Side-chain preferences of a minibinder against a marine sediment acetyltransferase

An isoleucine sits among the polar residues of a loop in the target, an acetyltransferase from a marine sediment metagenome, offering a hydrophobic side chain beside hydrogen-bonding groups. The rest of the site is rich in aromatic rings. All structures and binding outcomes described here are computed, with no measured affinities behind them.

Target sequence: MRFKKWKRPKFKKVTGDLYKTKYNWFVTCPENLELGKNTDIGIFTYINARYGVKIGENVQIGSHCSIFSHNTINDIANKVEINRDAKIGSHSILLPGIIIDTRELIKAFSVVYVKDGKRTIKSGSVVY

Starting minibinder, 63 residues: NEDDKIALDALLETLKFRKIVLKVLSWKEQYKSFQEIVRQVEKVLEKVGSEESDKKFKAILNS

This is the structural model for those sequences.
């Protein structure tokens, strides 16, 4: 039985340690980005993987998302994990230290962050 | 409040990235998104702005 195998996309240097794919999503430090099979990442999404980002199998990430293992504004840094089969709605922001659970759905226009040791999700009309 | 400060820092980091893409790649599709983030940052700055946050915001705009 023959099956088609998903392949990790190639990363083209844009500037410094910023790279893009032919699908026009972007990653800083792609060497620290783990991608599971059959991941689907939308246009203009940015992944800062400087401190590690792990994306499990079959994860869908919408367009215009921001996934930060490092926030350079406040220098908070921590690995981000998105477990298999999760779906991240377009225009969402995941801040350092976030873990998204298996099959979890994050609504579009969400900001997900850690506050007082607990994951907090602020969803709604946060426009970009 | 603290949630607004966290949102401000998230928006500023997003804006910083969008500025790089606009500057290096000149993509019109990102310009509208960039302007909208600027507007949201201005609203949040009215609520929780500081001299430091204002400086960071202006540095991004002038980059």
């Amino acid at each position: 039985m023959r099956f088609k195998k998903w392949k990790r996309p190639k990363f083209k240097k844009v500037t410094g340690d910023l790279y893009k794919t032919k699908y026009n999503w972007f990653v800083t430090c792609p060497e620290n980005l783990e991608l599971g099979k059959n991941t689907d990442i939308g246009i203009f999404t940015y992944i800062n993987a400087r401190y590690g980002v792990k994306i499990g199998e079959n994860v869908q990430i919408g367009s215009h998302c921001s996934i930060f293992s490092h926030n350079t504004i406040n220098d908070i840094a921590n690995k981000v994990e998105i477990n298999r089969d999760a779906k991240i709605g377009s225009h969402s922001i995941l801040l350092p230290g976030i873990i998204i659970d298996t099959r979890e759905l994050i609504k579009a226009f969400s900001v997900v962050y850690v506050k007082d040791g607990k994951r907090t999700i602020k969803s709604g009309s946060v426009v970009y | 409040n603290e949630d607004d400060k966290i949102a401000l820092d998230a928006l500023l980091e997003t804006l910083k990235f969008r500025k790089i893409v606009l500057k290096v790649l000149s993509w019109k599709e990102q310009y509208k998104s960039f302007q909208e983030i600027v507007r949201q940052v201005e609203k949040v700055l009215e609520k929780v702005g500081s001299e430091e946050s204002d400086k960071k915001f202006k540095a991004i705009l002038n980059s």

The binder's first helix spans the site. Its D3 and I6 meet target Y113, its D9, L12 and E13 engage the target loop around that isoleucine, I73, and its F17 lies against target L18, F26 and Y46. Each design below modifies the best design so far.

(1) S26->P + E36->L changes a binder loop serine with no lasting target contact and a second-helix glutamate resting on target V127 and Y128. The pair is predicted to improve binding and is kept. Neither new residue holds a contact, but binder D3 reaches target K122 and binder R18 bonds to the target's H64 backbone, while binder T14 and W27 lose some packing. Proline may stiffen the loop and shift the fit, though the swaps cannot be credited separately.

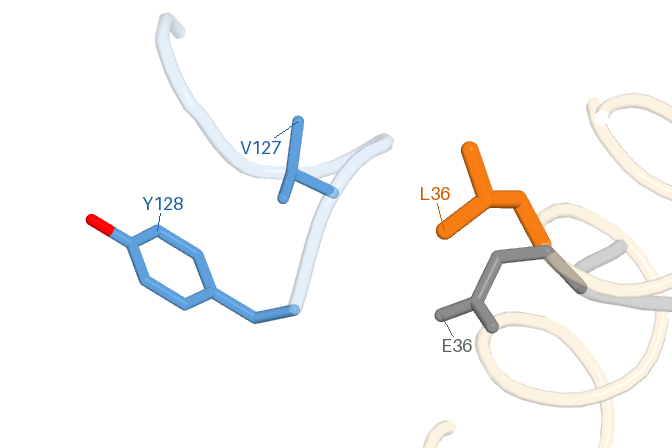
E36->L is shown near target V127 and Y128, with the old side chain gray, the new one orange and target residues blue. Dashes in these pictures mark polar contacts in a single prediction; some don't hold up in repeat predictions, and the text doesn't count them.

(2) I20->R + V38->K replaces a first-helix isoleucine that grazes target L18 and a second-helix valine with no steady partner. By the model, this design is more likely to bind, and both swaps carry forward. R20 forms a salt bridge with target D17 and a hydrogen bond to the target's T15 backbone. K38 finds no partner, so the long, positively charged arginine is the likelier contributor.

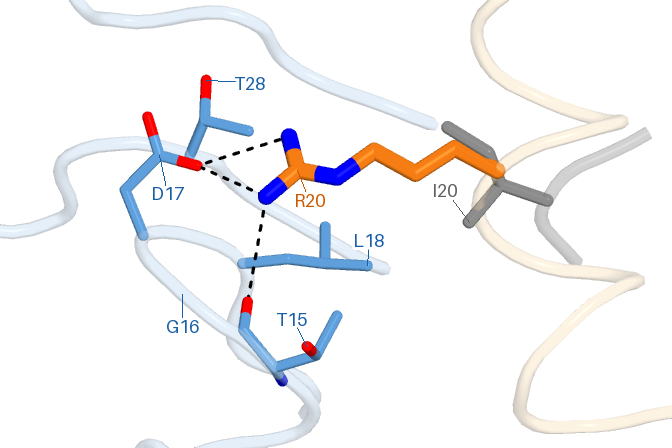
I20->R appears beside target T15, D17 and L18.

(3) D9->Q + K43->I alters an aspartate that touches target I73 and hydrogen-bonds to N74, and a second-helix lysine skimming target V127 and Y128. The swaps are predicted to impair binding and are dropped. I43 settles against target Y128, but Q9 scarcely reaches the loop. The shorter, charged aspartate probably suits the bond to target N74 better.

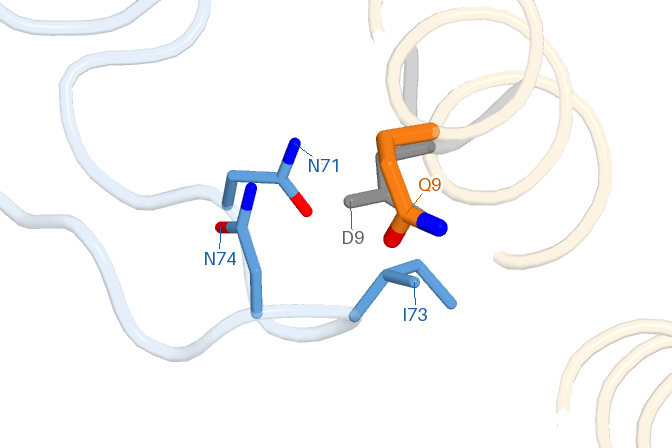
D9->Q is drawn with target N71, I73 and N74.

(4) L11->K + L12->P changes neighbouring first-helix leucines, one brushing target I93 and the other lying against target I73. The model makes this design far less likely to bind, and it is discarded. No reliable placement on the target emerges. Proline lacks the backbone hydrogen-bond donor a helix needs and may distort this one, although the new charge could also contribute.

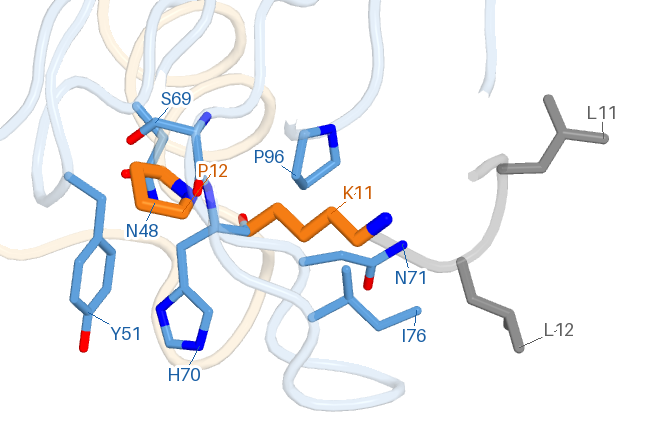
L11->K + L12->P is overlaid on the earlier design's pose, near target S69, H70 and N71.

(5) In E13->Q + R18->F, the original glutamate contacts target F68 and N71 and hydrogen-bonds to T72 and the I73 backbone, while the arginine bonds to the target's H64 backbone. The pair is predicted to diminish binding sharply and is set aside. Q13 retains the bonds to target T72 but not to I73, and F18 trades its hydrogen bond for packing against target F44 and H64. Binder D9 also loses its bond to target N74, suggesting that aromatic contact cannot replace this polar network.

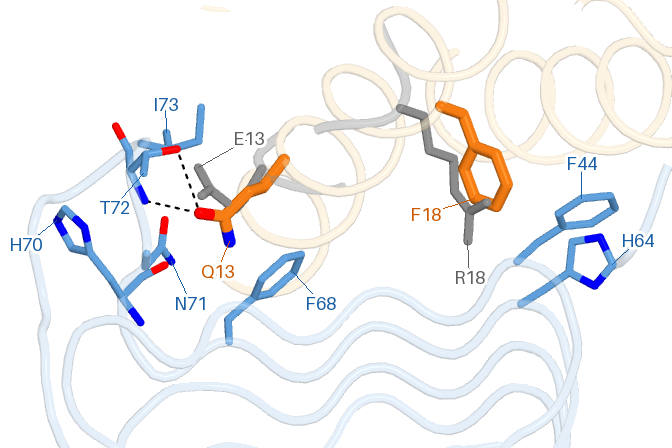
E13->Q + R18->F is shown among target F44, H64, F68, T72 and I73.

(6) I6->V + K43->D shortens the isoleucine on target Y113 and reverses a charge at the fringe of target V127 and Y128. Binding is less likely, by the model, so neither swap stays. V6 still meets the tyrosine, but binder E2 leaves target K115. Thinner hydrophobic cover may matter, but the contacts offer no clear explanation.

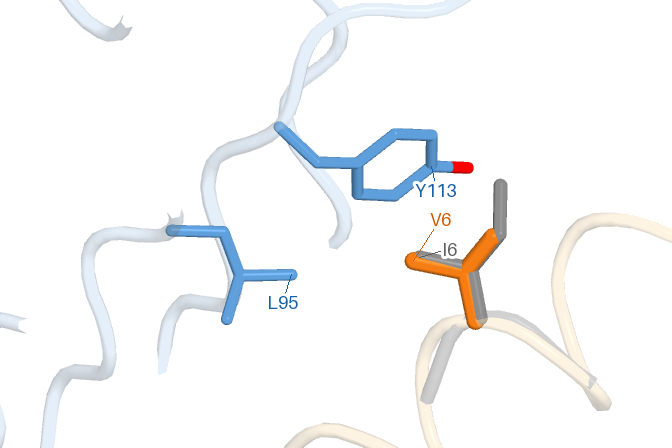
I6->V appears with target L95 and Y113.

(7) I6->L + Q40->Y changes the same isoleucine on target Y113 and a second-helix glutamine lying against target V127 and Y128. These swaps are predicted to impair binding greatly and are rejected. L6 adds contact with target K115, while Y40 only grazes target Y128. Binder A10 loses target I93 and binder R20 loses its backbone bond, perhaps because the first helix sits differently.

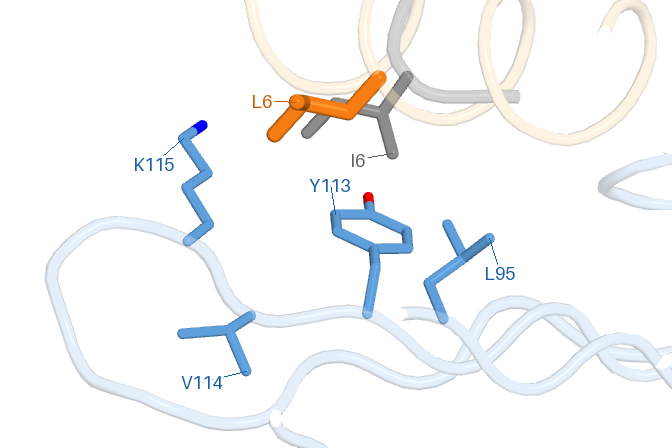
I6->L is drawn beside target L95, Y113 and K115.

(8) L12->V + R20->Q replaces the leucine on target I73 and the arginine bonded to target T15 and D17. The resulting design is much less likely to bind, by the model, and is not retained. V12 keeps its partner, whereas Q20 has no lasting contact and binder D9 loses its hydrogen bond to target N74. A shorter, neutral side chain cannot supply the salt bridge, which plausibly explains part of the decline.

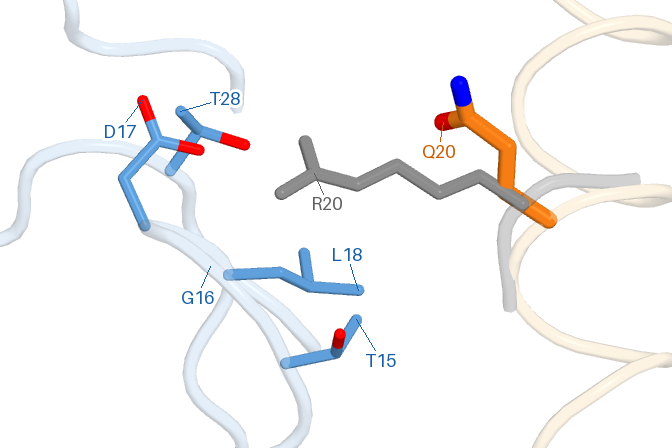
R20->Q is shown near target T15, D17 and L18.

(9) I6->L + W27->F alters the isoleucine against target Y113 and a loop tryptophan touching target N24 and F44. Predicted to diminish binding, the pair is dropped. The smaller F27 reaches only target F44. L6 again adds target K115 as binder A10 loses target I93, a recurrence suggesting that leucine's different branching disturbs nearby packing.

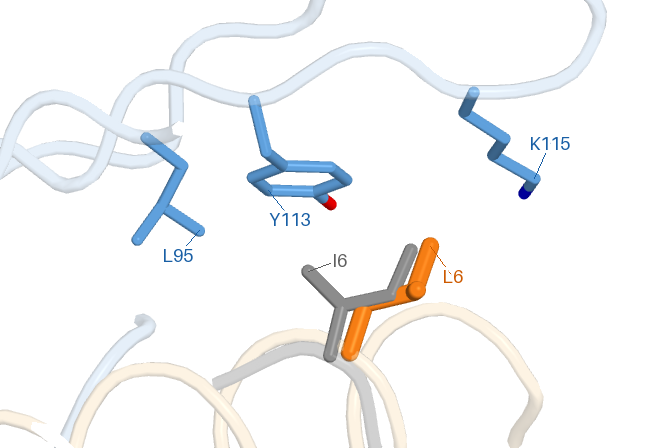
Target L95, Y113 and K115 are drawn around I6->L.

(10) I6->L + R20->Q changes both the residue on target Y113 and the arginine linked to target T15 and D17. The combination is predicted to impair binding severely, leaving the second design as the best design so far. L6 touches target Y113 and K115, binder A10 again leaves target I93, and Q20 is unengaged. Both ends of the helix seem affected, although neither swap is tested alone.

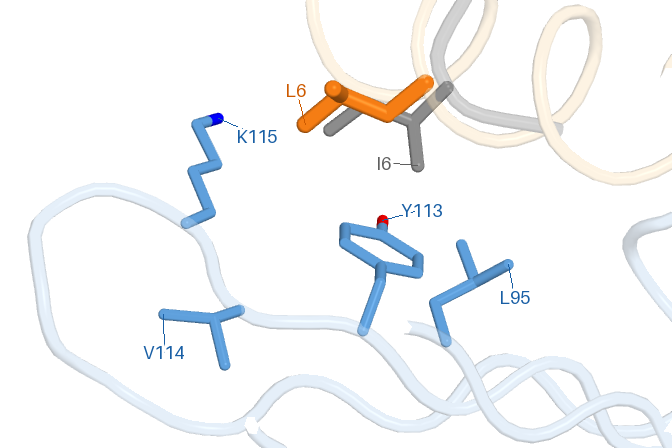
I6->L appears alongside target L95, Y113, V114 and K115.

(11) A10->Q + K56->H replaces an alanine nestled against target I93 and L95 and a third-helix lysine that touches target I73 and bonds to its backbone. By the model, binding becomes far less likely, and the swaps are discarded. Q10 keeps only target L95, and H56 touches target I73 without the hydrogen bond. Binder E13 loses its bond there too. Glutamine may be too large and polar for this hydrophobic patch, and histidine too short for lysine's role.

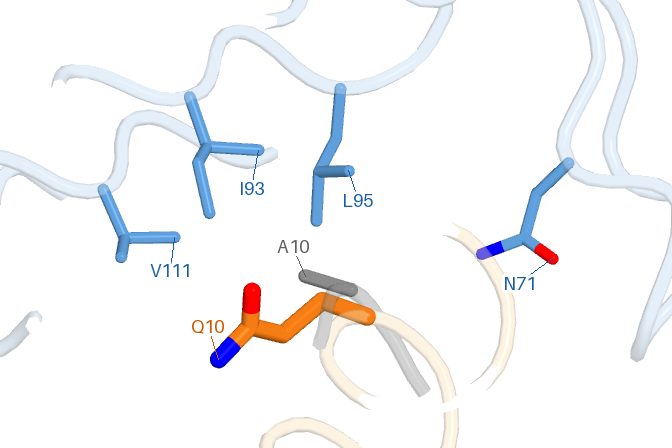
A10->Q is shown with target N71, I93, L95 and V111.

(12) F17->L + Q40->I exchanges the ring spanning target L18, F26 and Y46 and the glutamine on target V127 and Y128. The change is predicted to diminish binding and is not kept. L17 retains only target Y46, and I40 only target Y128. Hydrophobicity alone seems insufficient at position 17, where a broad ring bridges surfaces that leucine does not.

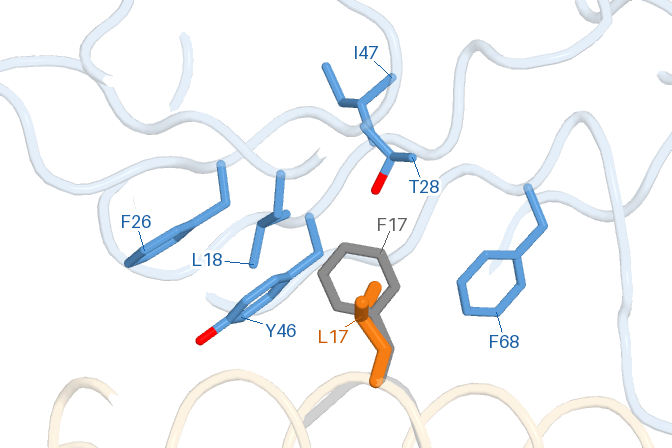
F17->L is drawn among target L18, F26 and Y46.

(13) D3->E + T14->V changes an aspartate that hydrogen-bonds to target Y113 and forms a salt bridge with K115, plus a threonine lightly touching target S66, F68 and I93. Predicted binding is essentially unchanged, so the best design so far stands. E3 pairs with target K122 instead, and V14 rests against target F68 and I93. The gains may simply offset the losses.

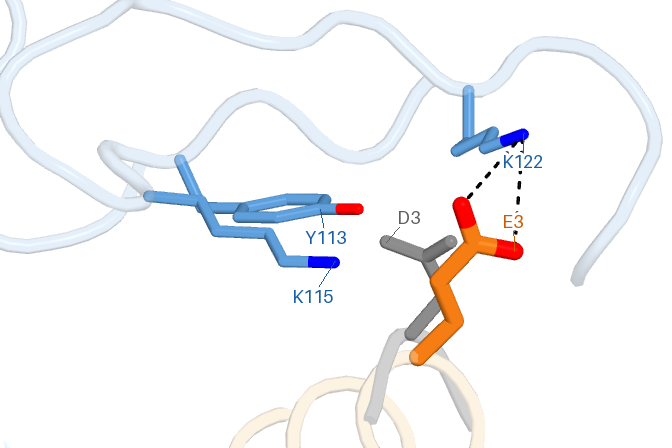
D3->E appears near target Y113, K115 and K122.

(14) V21->L + Q30->V alters a first-helix valine on target F26 and a second-helix glutamine on target F44. Together the swaps are predicted to boost binding, giving a new best design so far. Each keeps its aromatic partner, while binder E13 adds packing against target I73 and binder E29 against target H64. A better nonpolar fit to the rings is plausible, with each swap's share unresolved.

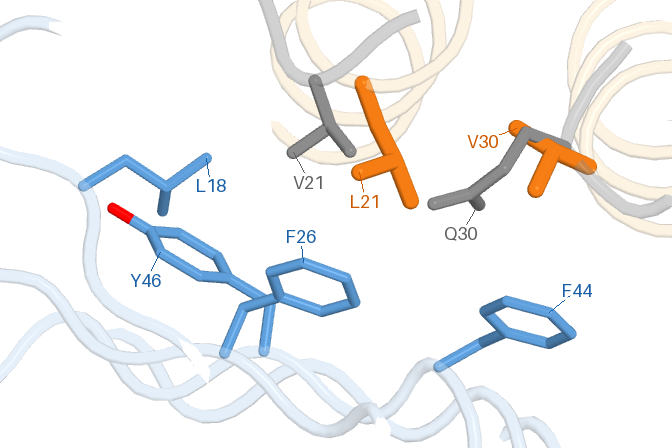
V21->L + Q30->V is shown with target L18, F26, F44 and Y46.

(15) L21->F + K56->Y replaces the new leucine on target F26 and the lysine bonded to the target's I73 backbone. This design is far less likely to bind, by the model, and is set aside. F21 extends to target F44, which binder W27 now loses, and Y56 makes no lasting contact. Binder D9 also loses its bond to target N74. Competition among rings and a looser hold on the loop may both contribute.

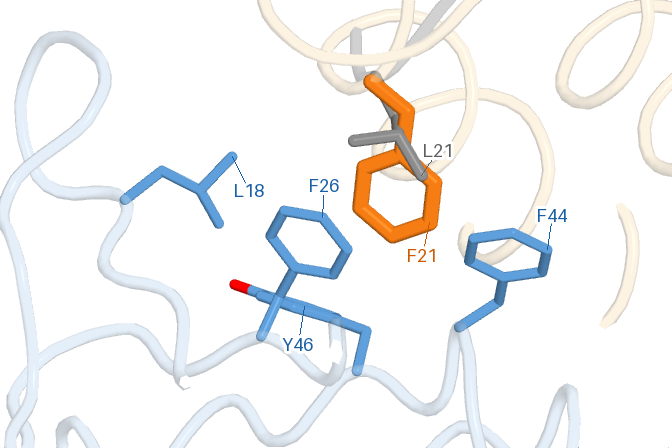
L21->F is drawn beside target F26, F44 and Y46.

(16) L12->Q + V30->M changes the leucine against target I73 and the valine against target F44. The pair is predicted to impair binding and is dropped. Both partners remain, while binder V24 loses target V14 and binder T14 gains a hydrogen bond to target S66. These contacts explain little, though polar glutamine may be a poorer match for isoleucine.

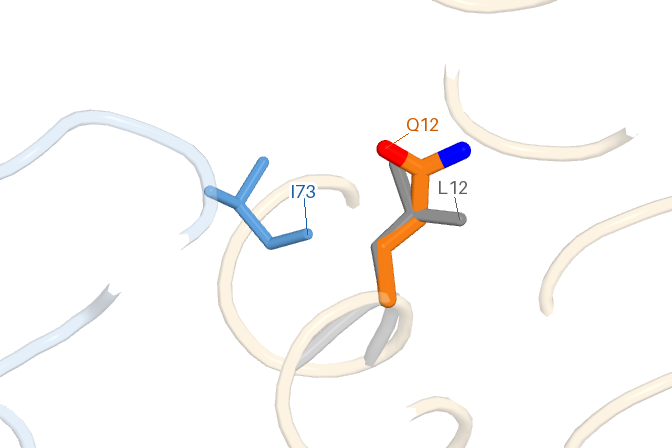
L12->Q appears next to target I73.

(17) A7->I + L25->M replaces a first-helix alanine without a steady partner and a loop leucine that skims target F26 and F44. The model finds this design more likely to bind, and both swaps are kept. I7 reaches target K122 and V127, M25 rests on target F26, and binder D3 adds a salt bridge to target K122. The longer side chains probably fill gaps at opposite ends of the interface.

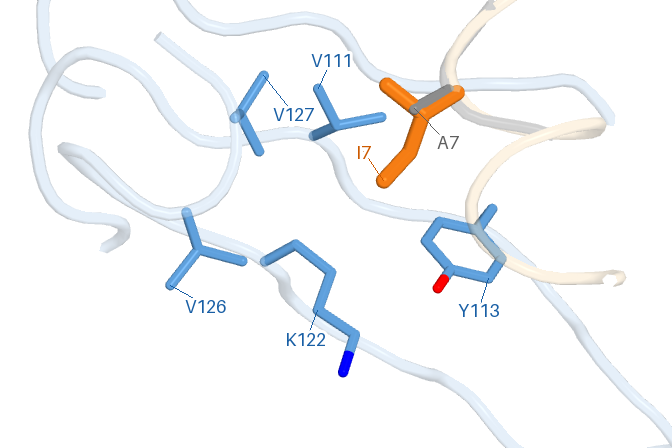
A7->I is shown with target Y113, K122 and V127.

Design 17 is the best overall and, by the model, far more likely to bind than the start, with a confidently predicted interface. It carries A7->I + I20->R + V21->L + L25->M + S26->P + Q30->V + E36->L + V38->K.

Final sequence: NEDDKIILDALLETLKFRKRLLKVMPWKEVYKSFQLIKRQVEKVLEKVGSEESDKKFKAILNS

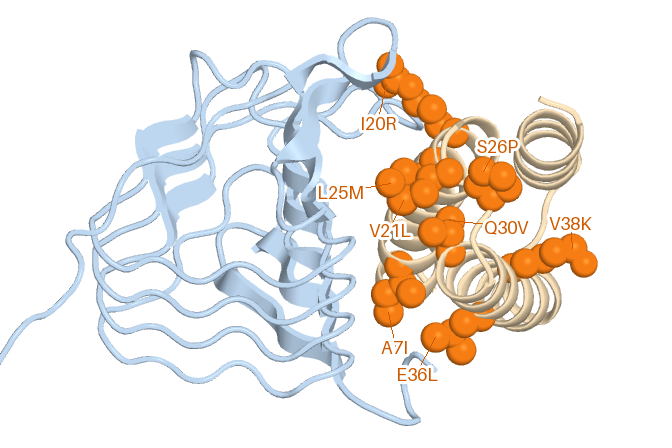
The whole final complex shows the target in pale blue and the binder in pale orange, with side chains that differ from the start as orange spheres.

The predictions favor a helix that holds the target's N71 to N74 loop through hydrogen bonds from binder D9 and E13, supported by K56 from the third helix, with binder L12 covering target I73. They also favor complementary charges toward its ends: arginine at binder position 20 for target D17, and an acidic residue at position 3 for target K115 or K122.

Elsewhere, they favor nonpolar side chains of suitable shape: isoleucine at binder positions 6 and 7, a small alanine at 10, phenylalanine at 17, leucine at 21 and methionine at 25 against target F26, and valine at 30 against target F44. Because the swaps come in pairs, these individual preferences remain inferences. The predictions argue against proline within the first helix, a bulky polar residue at 10, smaller side chains at 17 and 27, and giving up hydrogen bonds to the target backbone in exchange for added rings.